Researcher: The site on this bacterial arsenate reductase mixes charged loops with hydrophobic helical surface. Burying a charge costs it its water, so how can a nanobody cover both kinds of surface?

The target is MSQKVRVYHNPGCSKCRLTMEILDDKGVDTSVIEYLNTPPNHDELNEMLDLLGVEPREIMRKHEAPYRENGLDDPGLSREQLIQAMIEHPILMERPIIINGNKATIGRPPEKVLDIL

The starting nanobody is EVQLQASGGGFVQPGGSLRLSCAASGYTDDMDIMGWFRQAPGKEREFVSAIELGPDVITYYADSVKGRFTISRDNSKNTVYLQMNSLRAEDTATYYCAPAVLYFGTIRVVSYDYWGQGTQVTVSS

Co-folded model of the target and the binder:
Amino acid sequence: MSQKVRVYHNPGCSKCRLTMEILDDKGVDTSVIEYLNTPPNHDELNEMLDLLGVEPREIMRKHEAPYRENGLDDPGLSREQLIQAMIEHPILMERPIIINGNKATIGRPPEKVLDIL
Amino acid sequence: EVQLQASGGGFVQPGGSLRLSCAASGYTDDMDIMGWFRQAPGKEREFVSAIELGPDVITYYADSVKGRFTISRDNSKNTVYLQMNSLRAEDTATYYCAPAVLYFGTIRVVSYDYWGQGTQVTVSS
Repeated sequence: MSQKVRVYHNPGCSKCRLTMEILDDKGVDTSVIEYLNTPPNHDELNEMLDLLGVEPREIMRKHEAPYRENGLDDPGLSREQLIQAMIEHPILMERPIIINGNKATIGRPPEKVLDIL
Repeated sequence: EVQLQASGGGFVQPGGSLRLSCAASGYTDDMDIMGWFRQAPGKEREFVSAIELGPDVITYYADSVKGRFTISRDNSKNTVYLQMNSLRAEDTATYYCAPAVLYFGTIRVVSYDYWGQGTQVTVSS
């Protein structure tokens, strides 16, 4: 049974690289998901949000063009509509998101990953 | 290509004020925190102040400048400012701006590739 820690990762992000450095230093077995190439599906995003204990906008990068272009600050939008927006525009997802079994965190700052190991 | 330009330095008497600017161009994806650093002759570069560029305004100050320096930003211009009041001789240094990250409680530069020539601040009688 694999106990790999899942890391939703963007190699262009310094916090993703530093989070991986911490995990490597601790000898943690990881499954790296380059979410810009392989976007999470609806069930994966719901799992993330539930494990993190947050609403969708708390993991959305609001400065990215699709946020404004799709009017995502509208308080009338449902959870499902915001999840669908992240599936369609994965640049909207905050990173890194780390999942270890039934625990999750956002590696901002990167050392938060230690809280879920 | 990302370019950072620090400006606003000069000569000032002790107790005087200066305002530094750091303008960024072409920089969008790895820029969560912008930091000011300084280096006096013969010394290591040291942290001065930093500000988070996200929706929440969170600021950081080295103990040596707290209460005298104020960092601020204008996201519409991609510019960060450092208001330096009550300047002292020990504030004399070249000041640099660079993207930064919070790592184990400290502000660290993301990459040394962003360092420009800086702007000189000289505090002298």

Modeller: Every structure and binding change here comes from computation, not measurement. Numbering runs sequentially along each chain. The starting design, our baseline, has no reliably predicted pose, so its contacts are unknown.

Researcher: Does Y103->V/V110->R, in the binder's CDR3, improve binding?

Modeller: No, predicted binding is worse. This pair trades away an aromatic ring and adds a charge, but the pose stays uncertain and neither change can be singled out.

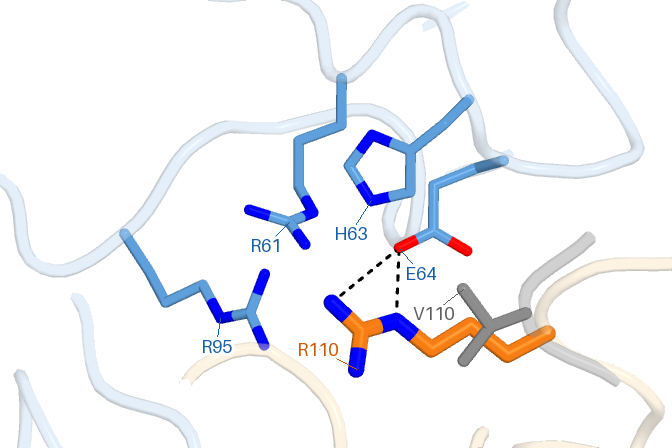
Binder V110->R near target R61, H63, E64 and R95, with the old side chain gray (overlaid on the new pose), the new one orange and the target blue. Throughout, dashed lines are the polar contacts of just the one model drawn; only those that persist from model to model count as bonds in the text.

Researcher: Would D32->G in CDR1 raise or lower binding?

Modeller: Lower it, most likely. Glycine removes a charge and loosens the backbone, though no dependable pose shows which matters.

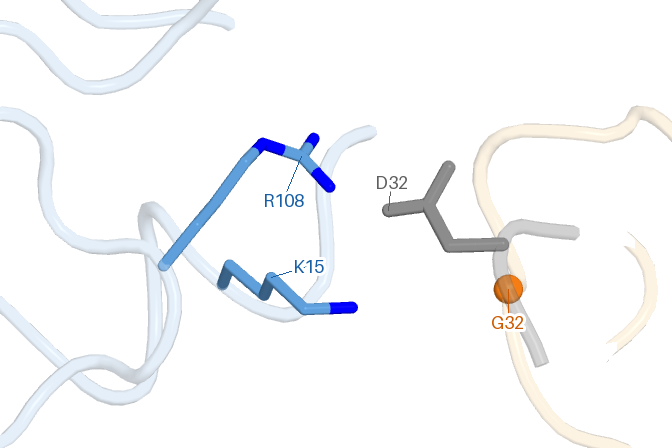
Binder D32->G with target K15 and R108.

Researcher: Does Y103->V/F104->V leave binding intact?

Modeller: No, it is predicted to impair it. CDR3 gives up two aromatic rings, and the binder's placement remains unresolved.

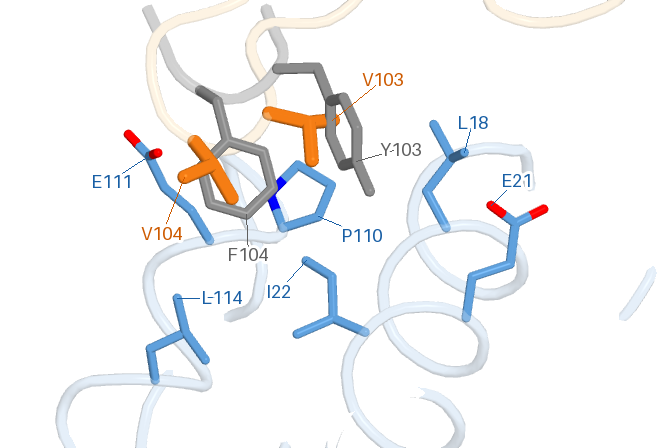
Binder Y103->V/F104->V with target L18, I22, P110 and E111.

Researcher: Is the D32->T variant a poorer binder than the baseline?

Modeller: Yes, in the prediction, again without a settled pose. Threonine and glycine both remove the carboxylate, hinting that the charge is useful.

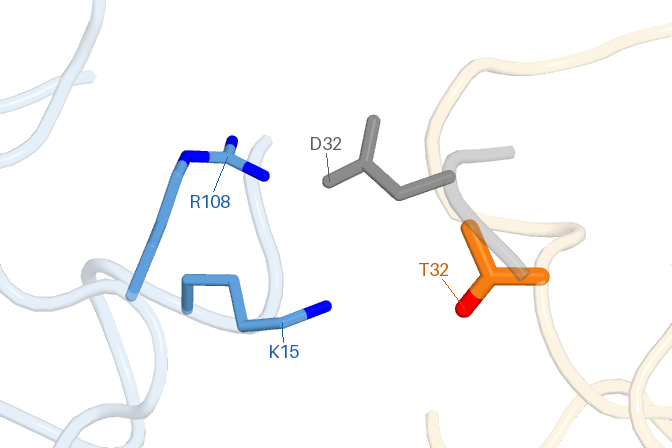
Binder D32->T with target K15 and R108.

Researcher: Is binding preserved with D30->Q in CDR1?

Modeller: No, computed binding is reduced. Glutamine is longer and neutral, but there are no trustworthy contacts to explain the drop.

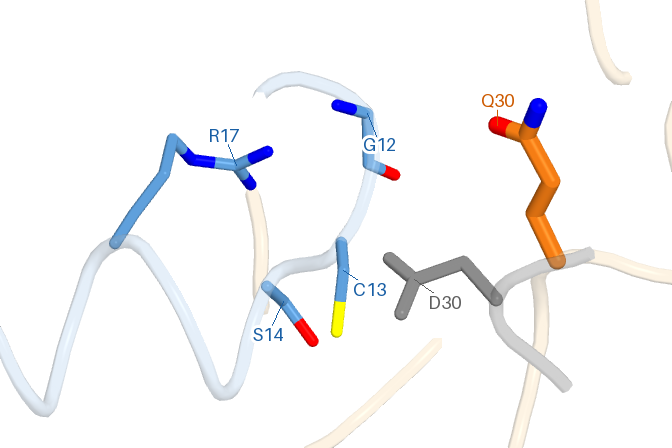
Binder D30->Q with target G12, C13, S14 and R17.

Researcher: Does Y103->N make it bind better?

Modeller: No, it is modelled to bind worse. The pose is still unclear, but this trial shows that replacing the tyrosine alone can carry a cost.

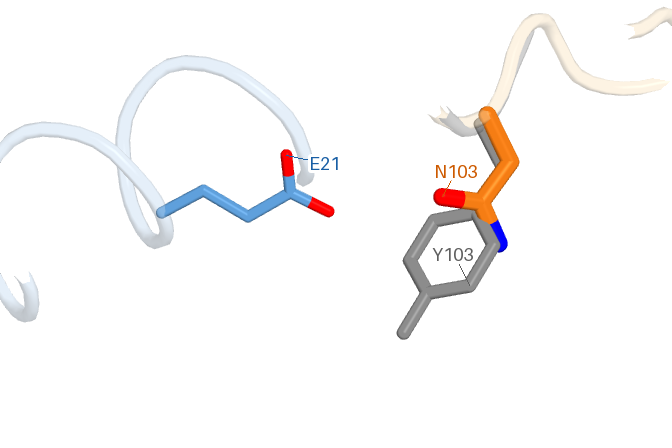
Binder Y103->N near target E21.

Researcher: Which way would V101->Y in CDR3 move binding?

Modeller: Down, by the prediction. The larger side chain brings no reliable pose, so the reason is unknown and the baseline stands.

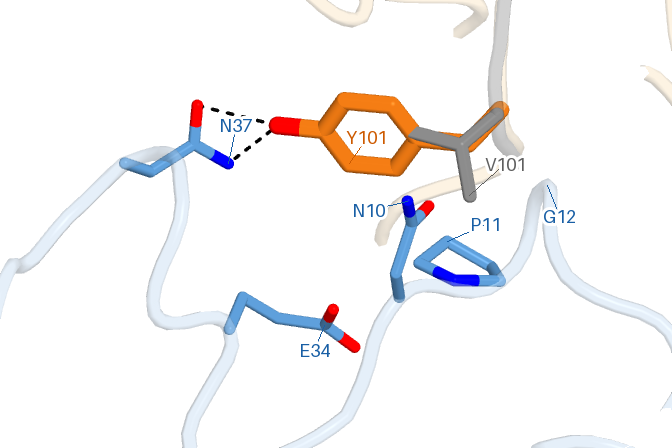
Binder V101->Y near target N10, P11, G12, E34 and N37.

Researcher: Does E52->D/I107->W, spanning CDR2 and CDR3, leave binding intact?

Modeller: Yes, and predicted binding improves greatly, with a well-defined pose. Binder D52 forms a salt bridge with target R108, while binder W107 makes no consistent target contact. The shorter acid may place its charge better, though this trial cannot separate the changes. Both enter the baseline.

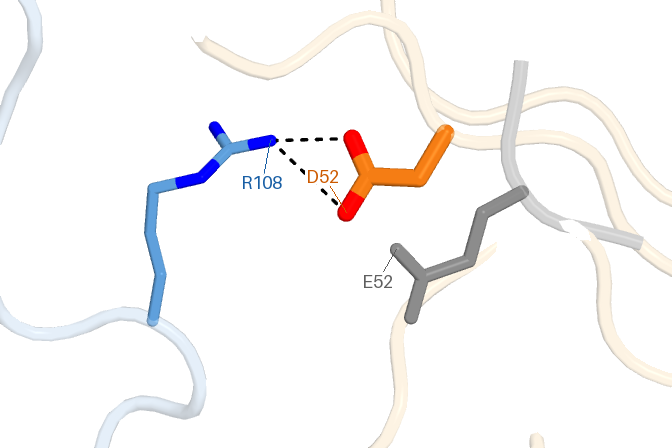
Binder E52->D with target R108.

Researcher: Binder Y103 now rests against target L18, I22 and P110. Is Y103->L a poorer binder?

Modeller: Yes, far poorer in the model, and the pose becomes uncertain. Leucine is hydrophobic too, so this patch probably needs the reach and flat face of a ring.

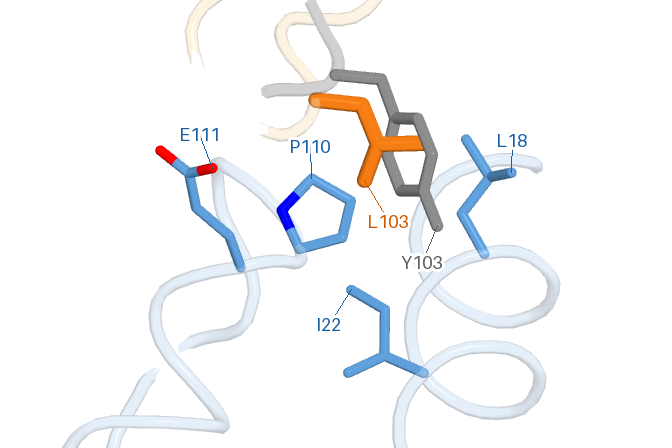
Binder Y103->L with target L18, I22, P110 and E111.

Researcher: Binder V101 sits against target L18. Is binding preserved with V101->I?

Modeller: No, it is predicted to fall sharply, with no clear pose left. Isoleucine adds just one carbon, which suggests very little spare room.

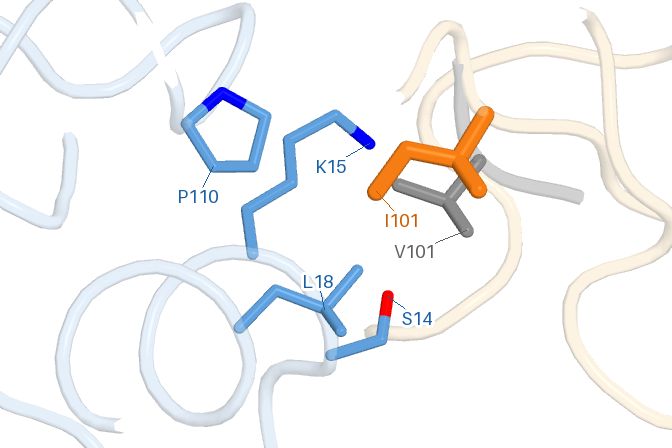
Binder V101->I with target S14, K15, L18 and P110.

Researcher: Binder D30 hydrogen-bonds to the backbone of target S14 and forms a salt bridge with target R17. Does D30->S improve binding?

Modeller: No, computed binding is much worse and the pose is unresolved. Serine can hydrogen-bond but, like glutamine, cannot offset arginine's charge, so the carboxylate probably matters.

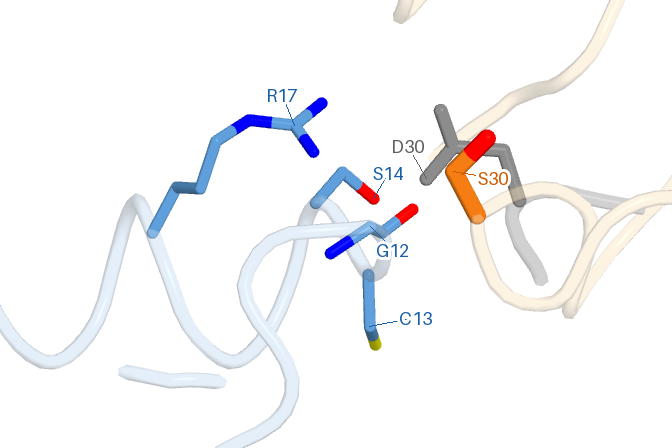
Binder D30->S, overlaid on the baseline pose, with target G12, C13, S14 and R17.

Researcher: Binder D52 pairs with target R108, and binder L102 only grazes target P109, P110 and E111. Would D52->F/L102->I raise or lower binding?

Modeller: Lower it greatly, the prediction says, leaving no dependable pose. Losing the salt bridge is a plausible cause, but the change at 102 could contribute.

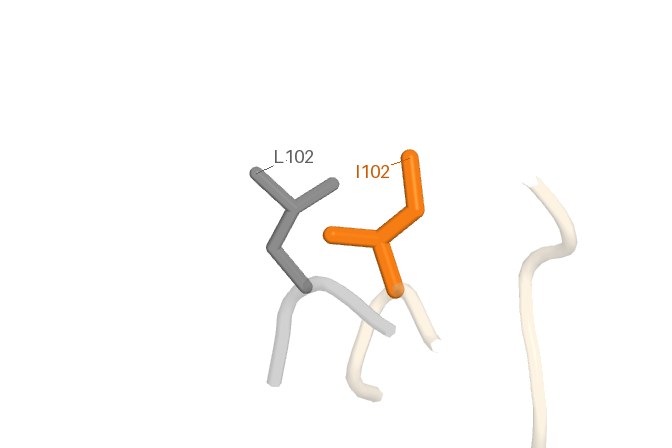
Binder L102->I, with no target residue close enough to draw.

Researcher: In CDR2, binder P55 lies against target E58 and E94, and its backbone hydrogen-bonds to target K62. Does P55->A leave binding intact?

Modeller: Yes, and it improves predicted binding, so it joins the baseline. A55 contacts target I59, and its backbone bonds to target E94 as well as K62. Alanine has the backbone NH that proline lacks, which may explain a gain that comes despite binder D32 losing a salt bridge to target K15.

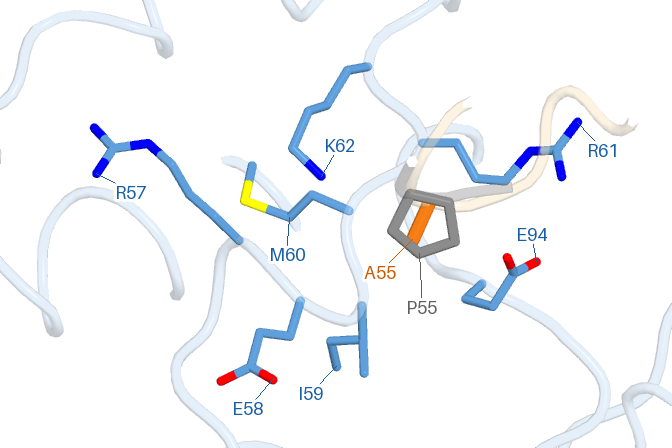
Binder P55->A with target E58, I59, K62 and E94.

Researcher: Binder D52 still pairs with target R108. Is D52->E a poorer binder?

Modeller: Yes, it is expected to be far poorer. E52 holds no stable target contact, and binder I33 and A55 lose their packing on target K15 and I59, respectively. The charge is unchanged, so the extra carbon probably misplaces it. W107 is still present, which supports a real role for aspartate in the earlier paired gain.

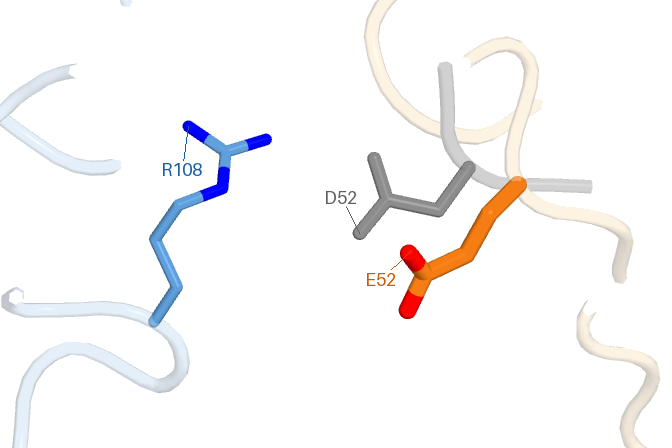
Binder D52->E with target R108.

Researcher: In CDR1, binder I33 leans on target K15. Is binding preserved with I33->T?

Modeller: Preserved and improved, in the prediction. T33 hydrogen-bonds to target K15, binder D52 gains a salt bridge to that lysine, and binder L53 gains a backbone hydrogen bond to target R61. Binder D32 also no longer sits near the like charge of target E94. A small hydroxyl-bearing side chain likely suits the lysine's charged tip better than hydrocarbon does. T33 enters the baseline.

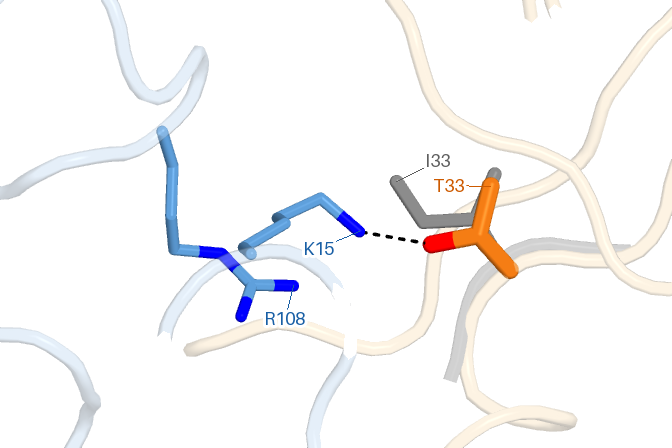
Binder I33->T with target K15 and R108.

Researcher: Binder V101 now touches target K15 and L18. Does V101->W make it bind better?

Modeller: No, predicted binding is much worse. W101 contacts target S14 and L18, but binder Y103 loses target P110 and binder V110 loses target S14. The bulky ring probably displaces the rest of CDR3, consistent with isoleucine and tyrosine also faring worse here.

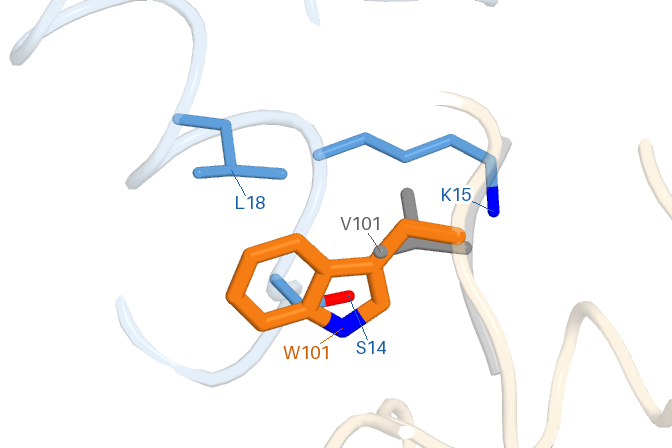
Binder V101->W with target S14, K15 and L18.

Researcher: Which design comes out best overall?

Modeller: The one carrying I33->T/E52->D/P55->A/I107->W, which has a well-defined interface and is predicted to bind far better than the start.

Its sequence is EVQLQASGGGFVQPGGSLRLSCAASGYTDDMDTMGWFRQAPGKEREFVSAIDLGADVITYYADSVKGRFTISRDNSKNTVYLQMNSLRAEDTATYYCAPAVLYFGTWRVVSYDYWGQGTQVTVSS

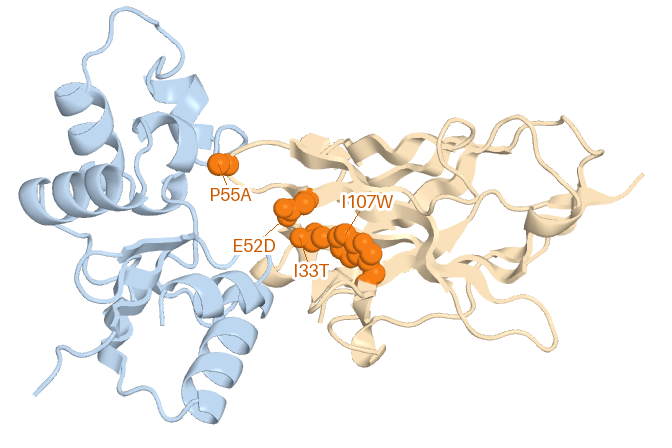
The final complex, with the target pale blue, the binder pale orange and side chains that differ from the start as orange spheres.

Researcher: What does this target want from a binder?

Modeller: The predictions favor well-placed acids facing its basic residues. Binder D52 bridges target K15 and R108, with binder T33 also bonding to that lysine, and binder D30 meets target R17. Binder D32 pairs with target R61 and R95. Binder D29 and D56 pair with target R95 and K62, respectively, though no trial tests those two.

Backbone hydrogen bonds tie binder L53, G54 and A55 to target R61, H63, K62 and E94, with alanine preferred to proline at 55.

On the helices, the predictions favor compact binder V101 against target K15 and L18, and aromatic binder Y103 across target L18, I22 and P110. Binder F104 extends that packing to target I22, E111 and L114, although neither its contribution nor that of W107 is isolated.

They argue against neutralizing binder D30 or D32, lengthening D52, enlarging V101 or removing the ring of Y103. Even one extra carbon at 52 or 101 brings a large predicted loss.